# Mutating a minibinder against an Acidobacteriota histidine kinase

The site on this histidine kinase from Acidobacteriota is mostly β-sheet, with small nonpolar side chains set among polar and charged ones. A binder has to cover the nonpolar surface while compensating the polar groups it takes out of water.

Target sequence: MIFQESQMRRIAVRSGRLESMWPKTLENVLSVYTHKLEGQSIKVEKIWEAETEIQALAGEIRQVFSNLIANSIDAMPRGGTLTLKVSKSHDWGNGNRRGVRVVVADTGSGIAPAQQSKLFEPFFTTKRDVGTGLGLWVSRSIVQKHEGFIRVRSNVRPGKSGTVFSVFSPESKPASVAA

Starting minibinder, 68 residues: LPGLSDDDMDEVTFALRIYKKNAPPDSKEDVVEPFIADSGLYFKGTLSPAGEVRFREVSKAEYLRLQQ

In silico complex, binder last:
């Protein structure tokens, strides 16, 4: 008789917050974009250096990474590479907190430095758009609600362009244990 | 380097390598990324054509010039 991992996981799952693995959650988000990725000739690279549980609301996490992936796809209308990376990390500037760093990177057109400071403002968009201008603001709000942070690094130089969004999500520790 | 964490270096190294994916395979140009570290100090990351990554602290004025 083989004990199944999924049954152990269900026994450990708590009501009110979805605990699932970062790579699996990102794979699920990616699956929504399969046709777009193929149609734009976008190669996907996956670097799963950690398989850590997420302590966050699943819908909010999917919204964050759906927004980031959609932005990267829009930046590569004639193809490129989308890279997703999950690794263990620390927040050295805030008590050396352990956590997970999740990267969404593309080899697209990039974001000019002047616009990078405005990316996370409500209603900011560089497209003429119908887009919402809310995606990145909401994404940062969600990440901050979960005590993480989101950063962008981008380059617009022809032949060396791309964008890297980096999300830090701290490991869950019950804050009420010490009381 | 004082004021430059391992996380900053890893993140910028990764970004430099993403940018290089677009470069011609025989490019002789460095890939450069000016940035502000978690400490608030200004740095420049450089990826050489040979694949060597180096970091150097820079002034705010040089940081702003590199942003152009």
């Amino acid at each position: 008789m083989i004990f199944q991992e999924s049954q152990m996981r269900r026994i450990a799952v708590r009501s009110g917050r979805l605990e699932s693995m970062w790579p699996k959650t990102l794979e699920n988000v990616l699956s929504v974009y399969t046709h777009k990725l193929e149609g734009q000739s976008i190669k996907v690279e996956k670097i799963w250096e950690a398989e850590t549980e997420i302590q966050a609301l699943a819908g909010e996490i999917r919204q964050v990474f759906s927004n980031l992936i959609a932005n990267s796809i829009d930046a590569m209308p004639r193809g490129g590479t989308l890279t997703l990376k999950v690794s263990k990390s620390h927040d050295w500037g805030n008590g050396n907190r352990r956590g997970v760093r999740v990267v969404v990177a593309d080899t697209g057109s990039g974001i000019a430095p002047a616009q990078q400071s405005k990316l996370f403002e409500p209603f900011f968009t560089t497209k003429r758009d119908v887009g919402t201008g809310l995606g990145l603001w909401v994404s940062r709000s969600i990440v901050q609600k979960h005590e993480g942070f989101i950063r962008v690094r981008s380059n617009v130089r022809p032949g060396k362009s791309g964008t890297v969004f980096s999300v830090f999500s701290p490991e869950s520790k019950p804050a009420s244990v010490a009381a | 380097l004082p004021g430059l964490s391992d996380d900053d270096m890893d993140e910028v190294t990764f970004a430099l390598r993403i940018y290089k994916k677009n470069a011609p395979p025989d490019s002789k140009e460095d890939v450069v990324e000016p940035f502000i570290a978690d400490s608030g100090l200004y740095f420049k990351g450089t990826l050489s054509p040979a694949g060597e990554v180096r970091f150097r602290e820079v002034s705010k004025a040089e940081y702003l010039r590199l942003q152009q």

All structures and binding outcomes here are predictions drawn from a modeled interface, not measurements.

## Alanine 23 to methionine

In this variant, alanine 23 to methionine is predicted to make the binder stickier toward the target. This loop residue keeps its backbone hydrogen bond to target Gly159, and the longer side chain now lies against target Lys160, plausibly covering its hydrocarbon stem.

Elsewhere, binder Glu11 gains a salt bridge to target Arg101, and the backbone of binder Leu66 bonds to target Arg157. Binder Asn22 shifts a hydrogen bond from target Ser161 to Thr107, while binder Val31 leaves target Lys160. This variant becomes the running best.

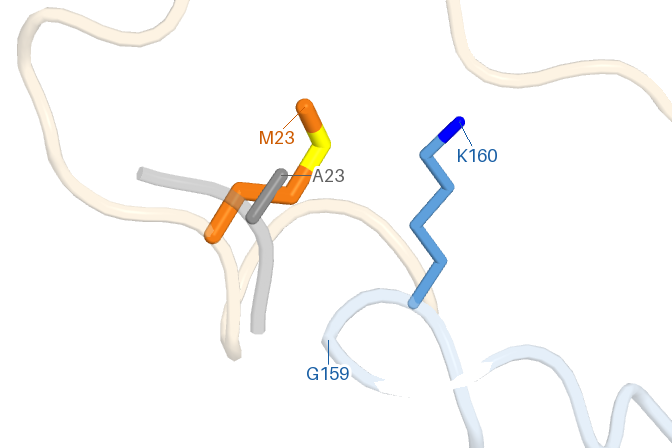
Alanine 23 (gray) to methionine (orange), with target Gly159 and Lys160 in blue. Each close-up shows one of several predicted models, with close polar atoms joined by dashes; the discussion ignores those that don't recur across predictions.

## Methionine 23 to isoleucine

Bearing isoleucine at 23, the binder is expected to bind less strongly. It still touches target Lys160 but loses the backbone bond to target Gly159, and binder Asn22 loses a hydrogen bond to target Thr107. A β-branched side chain may fit this loop less easily than flexible methionine. Met23 stays.

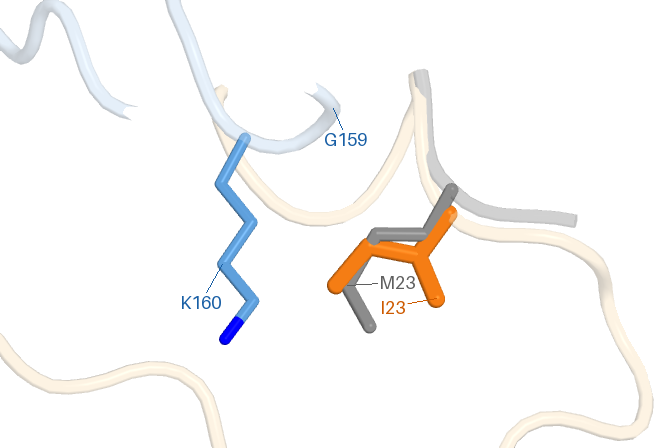
Methionine 23 to isoleucine, with target Gly159 and Lys160.

## Phenylalanine 35 to asparagine

After phenylalanine 35 to asparagine, predicted binding is far looser, and the binder has no reliable placement. Phe35, on the binder's first strand, only grazes target Arg153, so its target contacts do not explain the loss. The ring may instead support the binder's own fold. Phe35 is kept.

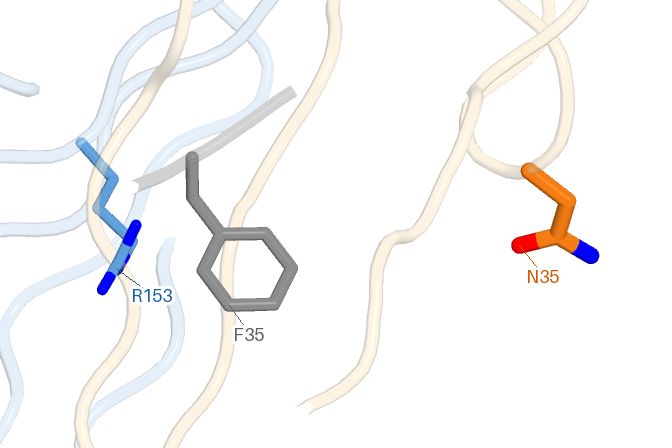
Phenylalanine 35 to asparagine, overlaid on the earlier pose beside target Arg153.

## Valine 12 to tryptophan

Valine 12 to tryptophan leaves the modeled binder about as sticky as the running best. Either side chain rests against target Arg153 from the first helix. Nearby, binder Asp8 gains a salt bridge to that arginine, while binder Glu11 loses one to target Arg151. The extra bulk seems only to reshuffle contacts, and Val12 stays.

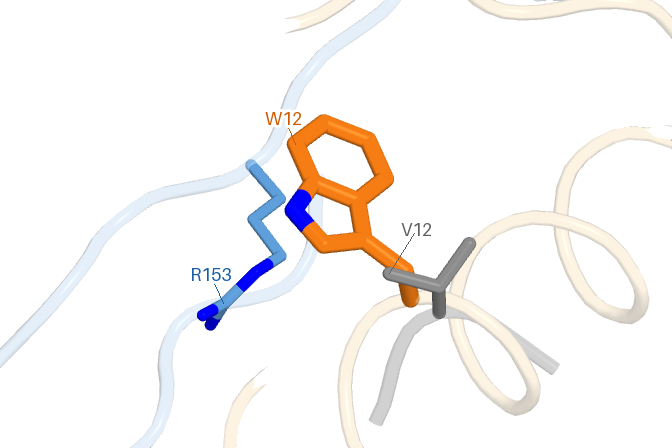
Valine 12 to tryptophan, with target Arg153.

## Aspartate 7 to glutamate

With glutamate at 7, the binder's computed binding strength is essentially unchanged. This first-helix residue still leans on target Trp92, and the longer acid reaches a hydrogen bond with target Ser89. Such a bond may do little more than replace one to water. Asp7 is retained.

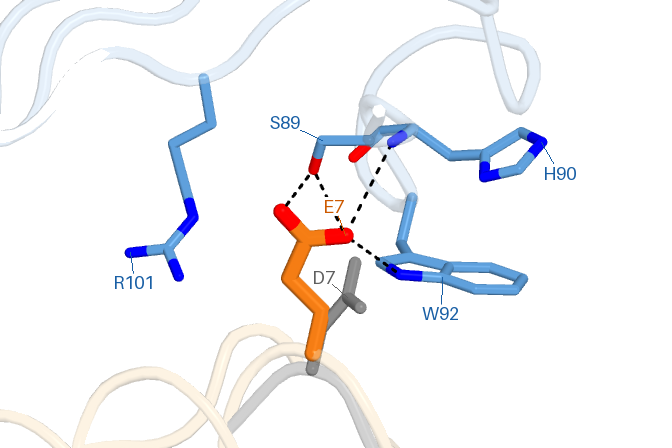
Aspartate 7 to glutamate, with target Ser89, His90, Trp92 and Arg101.

## Aspartate 7 to tyrosine

After aspartate 7 to tyrosine, the binder is expected to bind much as before. The side chain leaves target Trp92 for target Arg101, Phe149, Arg151 and Phe168. Binder Glu11 loses its salt bridge to target Arg101, while binder Asp8 gains one to target Arg153. Gains and losses may cancel, and the mutation is set aside.

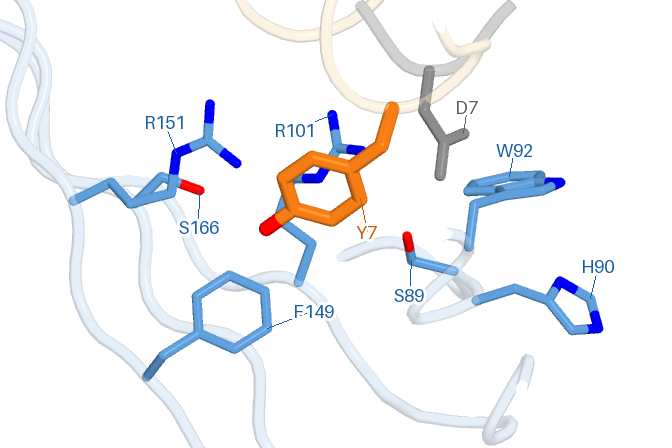
Aspartate 7 to tyrosine, with target residues including Trp92, Arg101, Phe149 and Arg151.

## Tyrosine 19 to asparagine

Tyrosine 19 to asparagine renders the binder far less sticky in the prediction. From the first helix, Tyr19 hydrogen-bonds to the backbone of target Ser154 and nestles against target Ser154, Asn155, Lys160 and Gly162. The variant cannot be placed with confidence, but asparagine is probably too short to fill that space. Tyr19 stays.

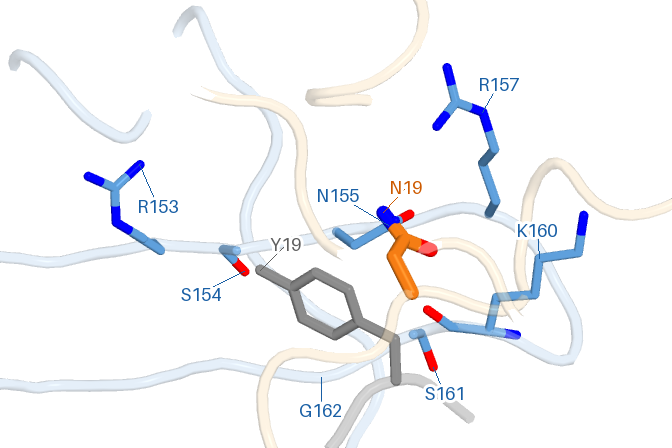
Tyrosine 19 to asparagine, overlaid on the earlier pose near target Ser154, Asn155, Lys160 and Gly162.

## Leucine 66 to valine

Carrying valine at 66, the binder is predicted to bind with similar strength. This second-helix residue hydrogen-bonds to target Arg157 through its backbone both before and after, which may explain why the side chain matters little. The running best keeps Leu66.

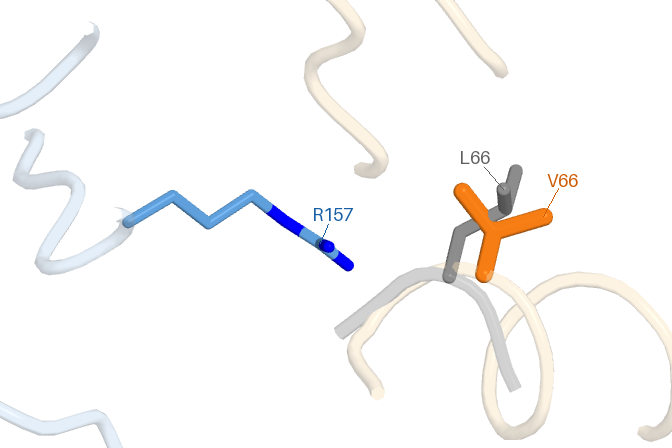
Leucine 66 to valine, with target Arg157.

## Lysine 21 to valine

After lysine 21 to valine, the modeled binder binds more loosely. At the end of the first helix, Lys21 forms a salt bridge with target Glu45 and lies along target Thr81 and Thr107. Short, uncharged valine keeps only Thr107, so lost reach and lost charge could both contribute. Lys21 stays.

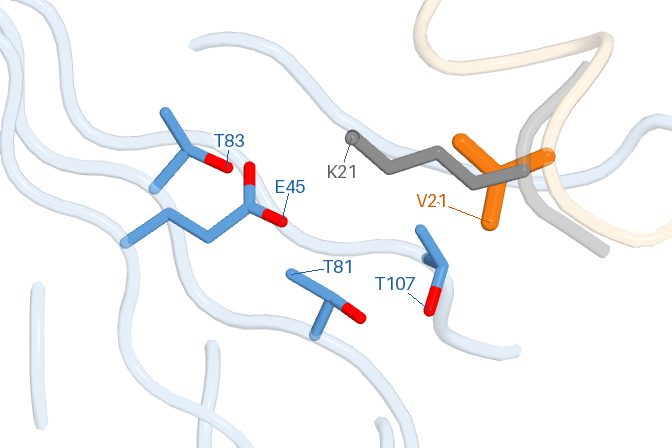
Lysine 21 to valine, with target Glu45, Thr81, Thr83 and Thr107.

## Leucine 66 to glutamate

Leucine 66 to glutamate makes little difference to predicted stickiness. Glutamate keeps the backbone bond to target Arg157 and adds a salt bridge to it. Binder Gln67 meets target Pro113, while binder Met23 loses its backbone bond to target Gly159. The new ion pair may barely repay the cost of shedding water. The mutation is not carried forward.

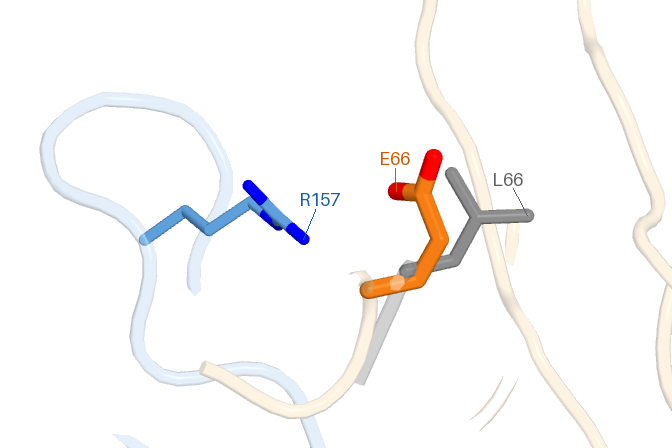
Leucine 66 to glutamate, with target Arg157.

## Tyrosine 19 to aspartate

Bearing aspartate at 19, the binder is computed to bind far less strongly. As with asparagine, no dependable bound arrangement emerges. Although target Lys160 is close by, a negative charge apparently cannot replace the ring's packing and the reach to the backbone of target Ser154. Tyr19 is kept.

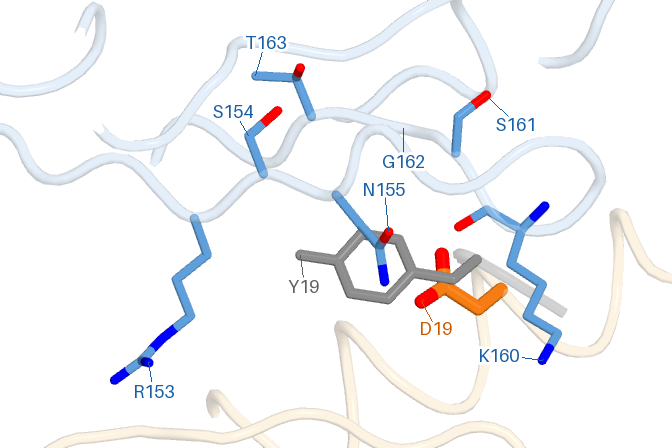
Tyrosine 19 to aspartate, overlaid on the earlier pose near target Ser154, Asn155, Lys160 and Gly162.

## Lysine 21 to arginine

After lysine 21 to arginine, the binder is expected to bind more loosely. Arginine preserves the salt bridge to target Glu45 and the contact with target Thr107 but, like valine, misses target Thr81. Hydrogen bonds from binder Asn22 to target Thr107 and binder Leu66 to target Arg157 also disappear. Charge alone seems insufficient, and the slimmer lysine stays.

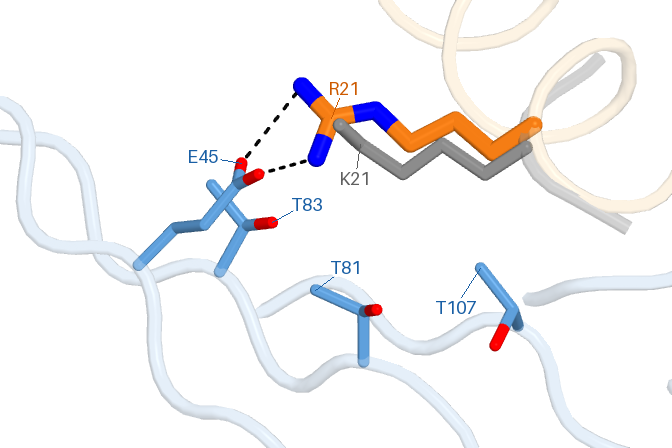
Lysine 21 to arginine, with target Glu45, Thr81, Thr83 and Thr107.

## Isoleucine 18 to leucine

Isoleucine 18 to leucine is predicted to render the binder far less sticky. Ile18, in the first helix, sits on target Ala105 and Val164. Leucine keeps Ala105 but trades Val164 for target Asp106, Thr107 and Gly162. Binder Lys21 leaves target Thr81, and binder Asn22 and Leu66 lose hydrogen bonds. Moving the branch point seems to steer the same nonpolar bulk onto more polar surface and unsettle its neighbors. Ile18 is retained.

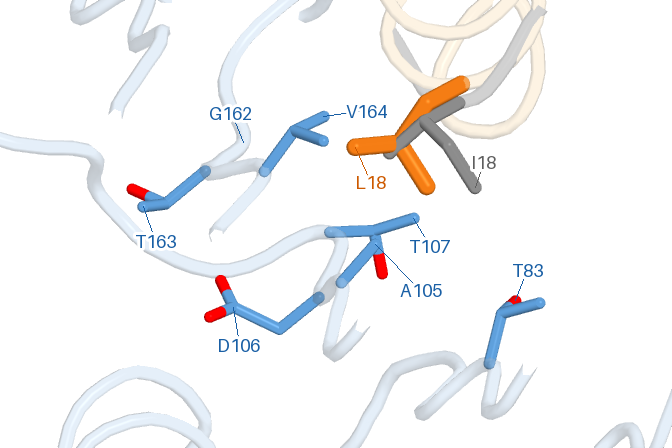
Isoleucine 18 to leucine, with target residues including Ala105, Asp106, Thr107, Gly162 and Val164.

## Glutamate 33 to tyrosine

With tyrosine at 33, the modeled binder binds more strongly. Glu33, on the first strand, only brushes target Arg153 and Asn155, whereas tyrosine settles against Arg153. An aromatic face suits arginine's flat, charged head and may account for the gain.

Binder Asp8 also gains a salt bridge to that arginine, and binder Tyr19 bonds to its backbone. Binder Gln67 meets target Pro113, although binder Met23 loses its backbone bond to target Gly159. This variant, carrying Met23 and Tyr33, becomes the running best.

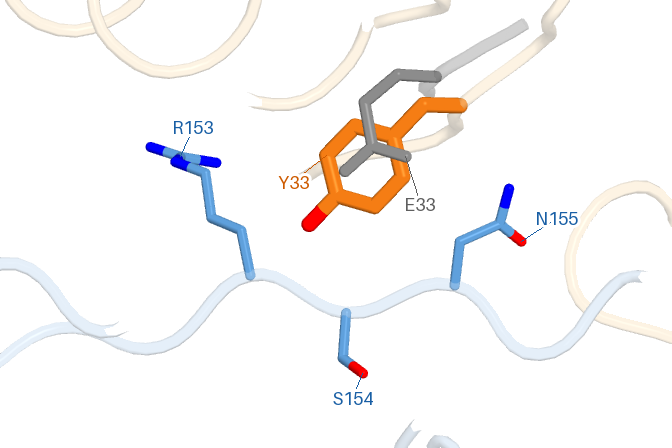
Glutamate 33 to tyrosine, with target Arg153, Ser154 and Asn155.

## Methionine 23 to arginine

After methionine 23 to arginine, predicted binding is looser. The backbone bond to target Gly159 returns and binder Asn22 gains contacts, but neither residue 23 nor binder Glu29 now packs against target Lys160. A positive side chain is plausibly a poor neighbor for that lysine. Met23 stays.

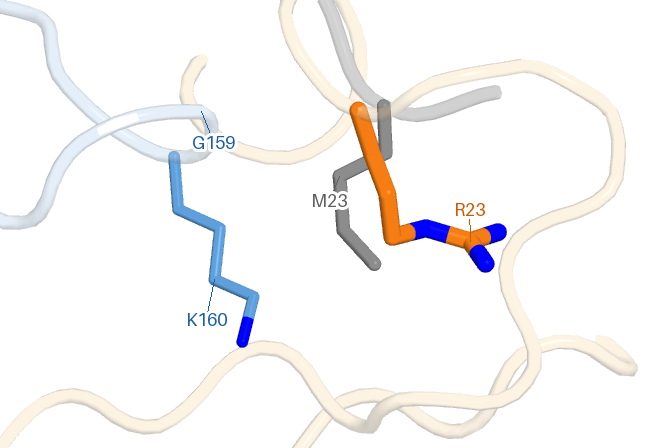
Methionine 23 to arginine, with target Gly159 and Lys160.

## Aspartate 6 to glutamate

Aspartate 6 to glutamate leaves computed stickiness about the same. Asp6, early in the first helix, has no lasting contact with the target, and glutamate merely skims target Trp92. The position seems too peripheral for the extra length to matter, and Asp6 stays.

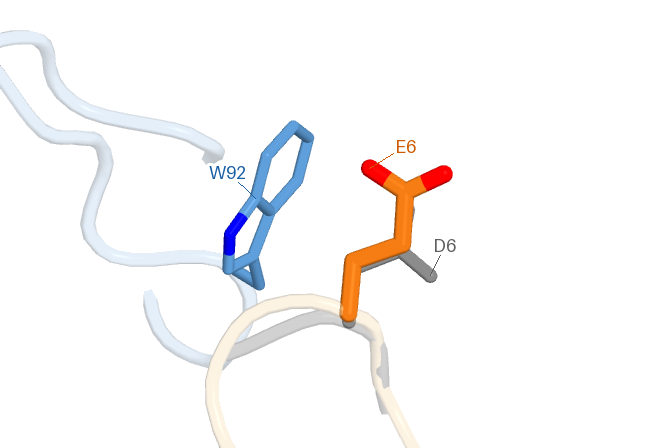
Aspartate 6 to glutamate, with target Trp92.

## Alanine 23 to methionine with glutamate 33 to tyrosine

The overall best design carries these two mutations. It is predicted to bind far better than the starting design, and its interface is modeled with confidence.

Final sequence: LPGLSDDDMDEVTFALRIYKKNMPPDSKEDVVYPFIADSGLYFKGTLSPAGEVRFREVSKAEYLRLQQ

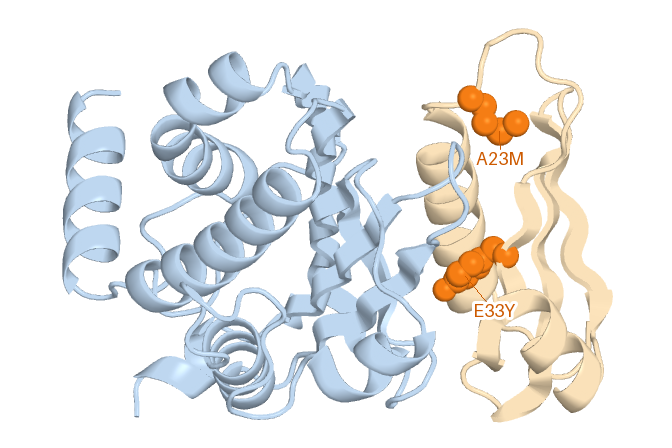
The final complex, with the target pale blue, the binder pale orange, and binder Met23 and Tyr33 as orange spheres.

## What the predictions favor against this target

The binder's first helix carries much of the interface. The predictions favor isoleucine at 18 over target Ala105 and Val164, tyrosine at 19 against target Ser154 and the neighboring loop, and lysine at 21 reaching target Glu45 and Thr81. Binder Phe14 covers target Val103, Ala105 and Val164, while binder Asp8, Glu11 and Asp38 pair with target arginines, though these positions are untested by mutation.

Around that core, the predictions favor a flexible nonpolar side chain at binder 23 against target Lys160, an aromatic ring at binder 33 against target Arg153, and keeping binder Phe35. They disfavor short polar residues at binder 19 or 35, leucine at 18, valine or arginine at 21, and isoleucine or arginine at 23. The mutations tried at binder 6, 7, 12 and 66 make little predicted difference, even when they add a hydrogen bond or salt bridge.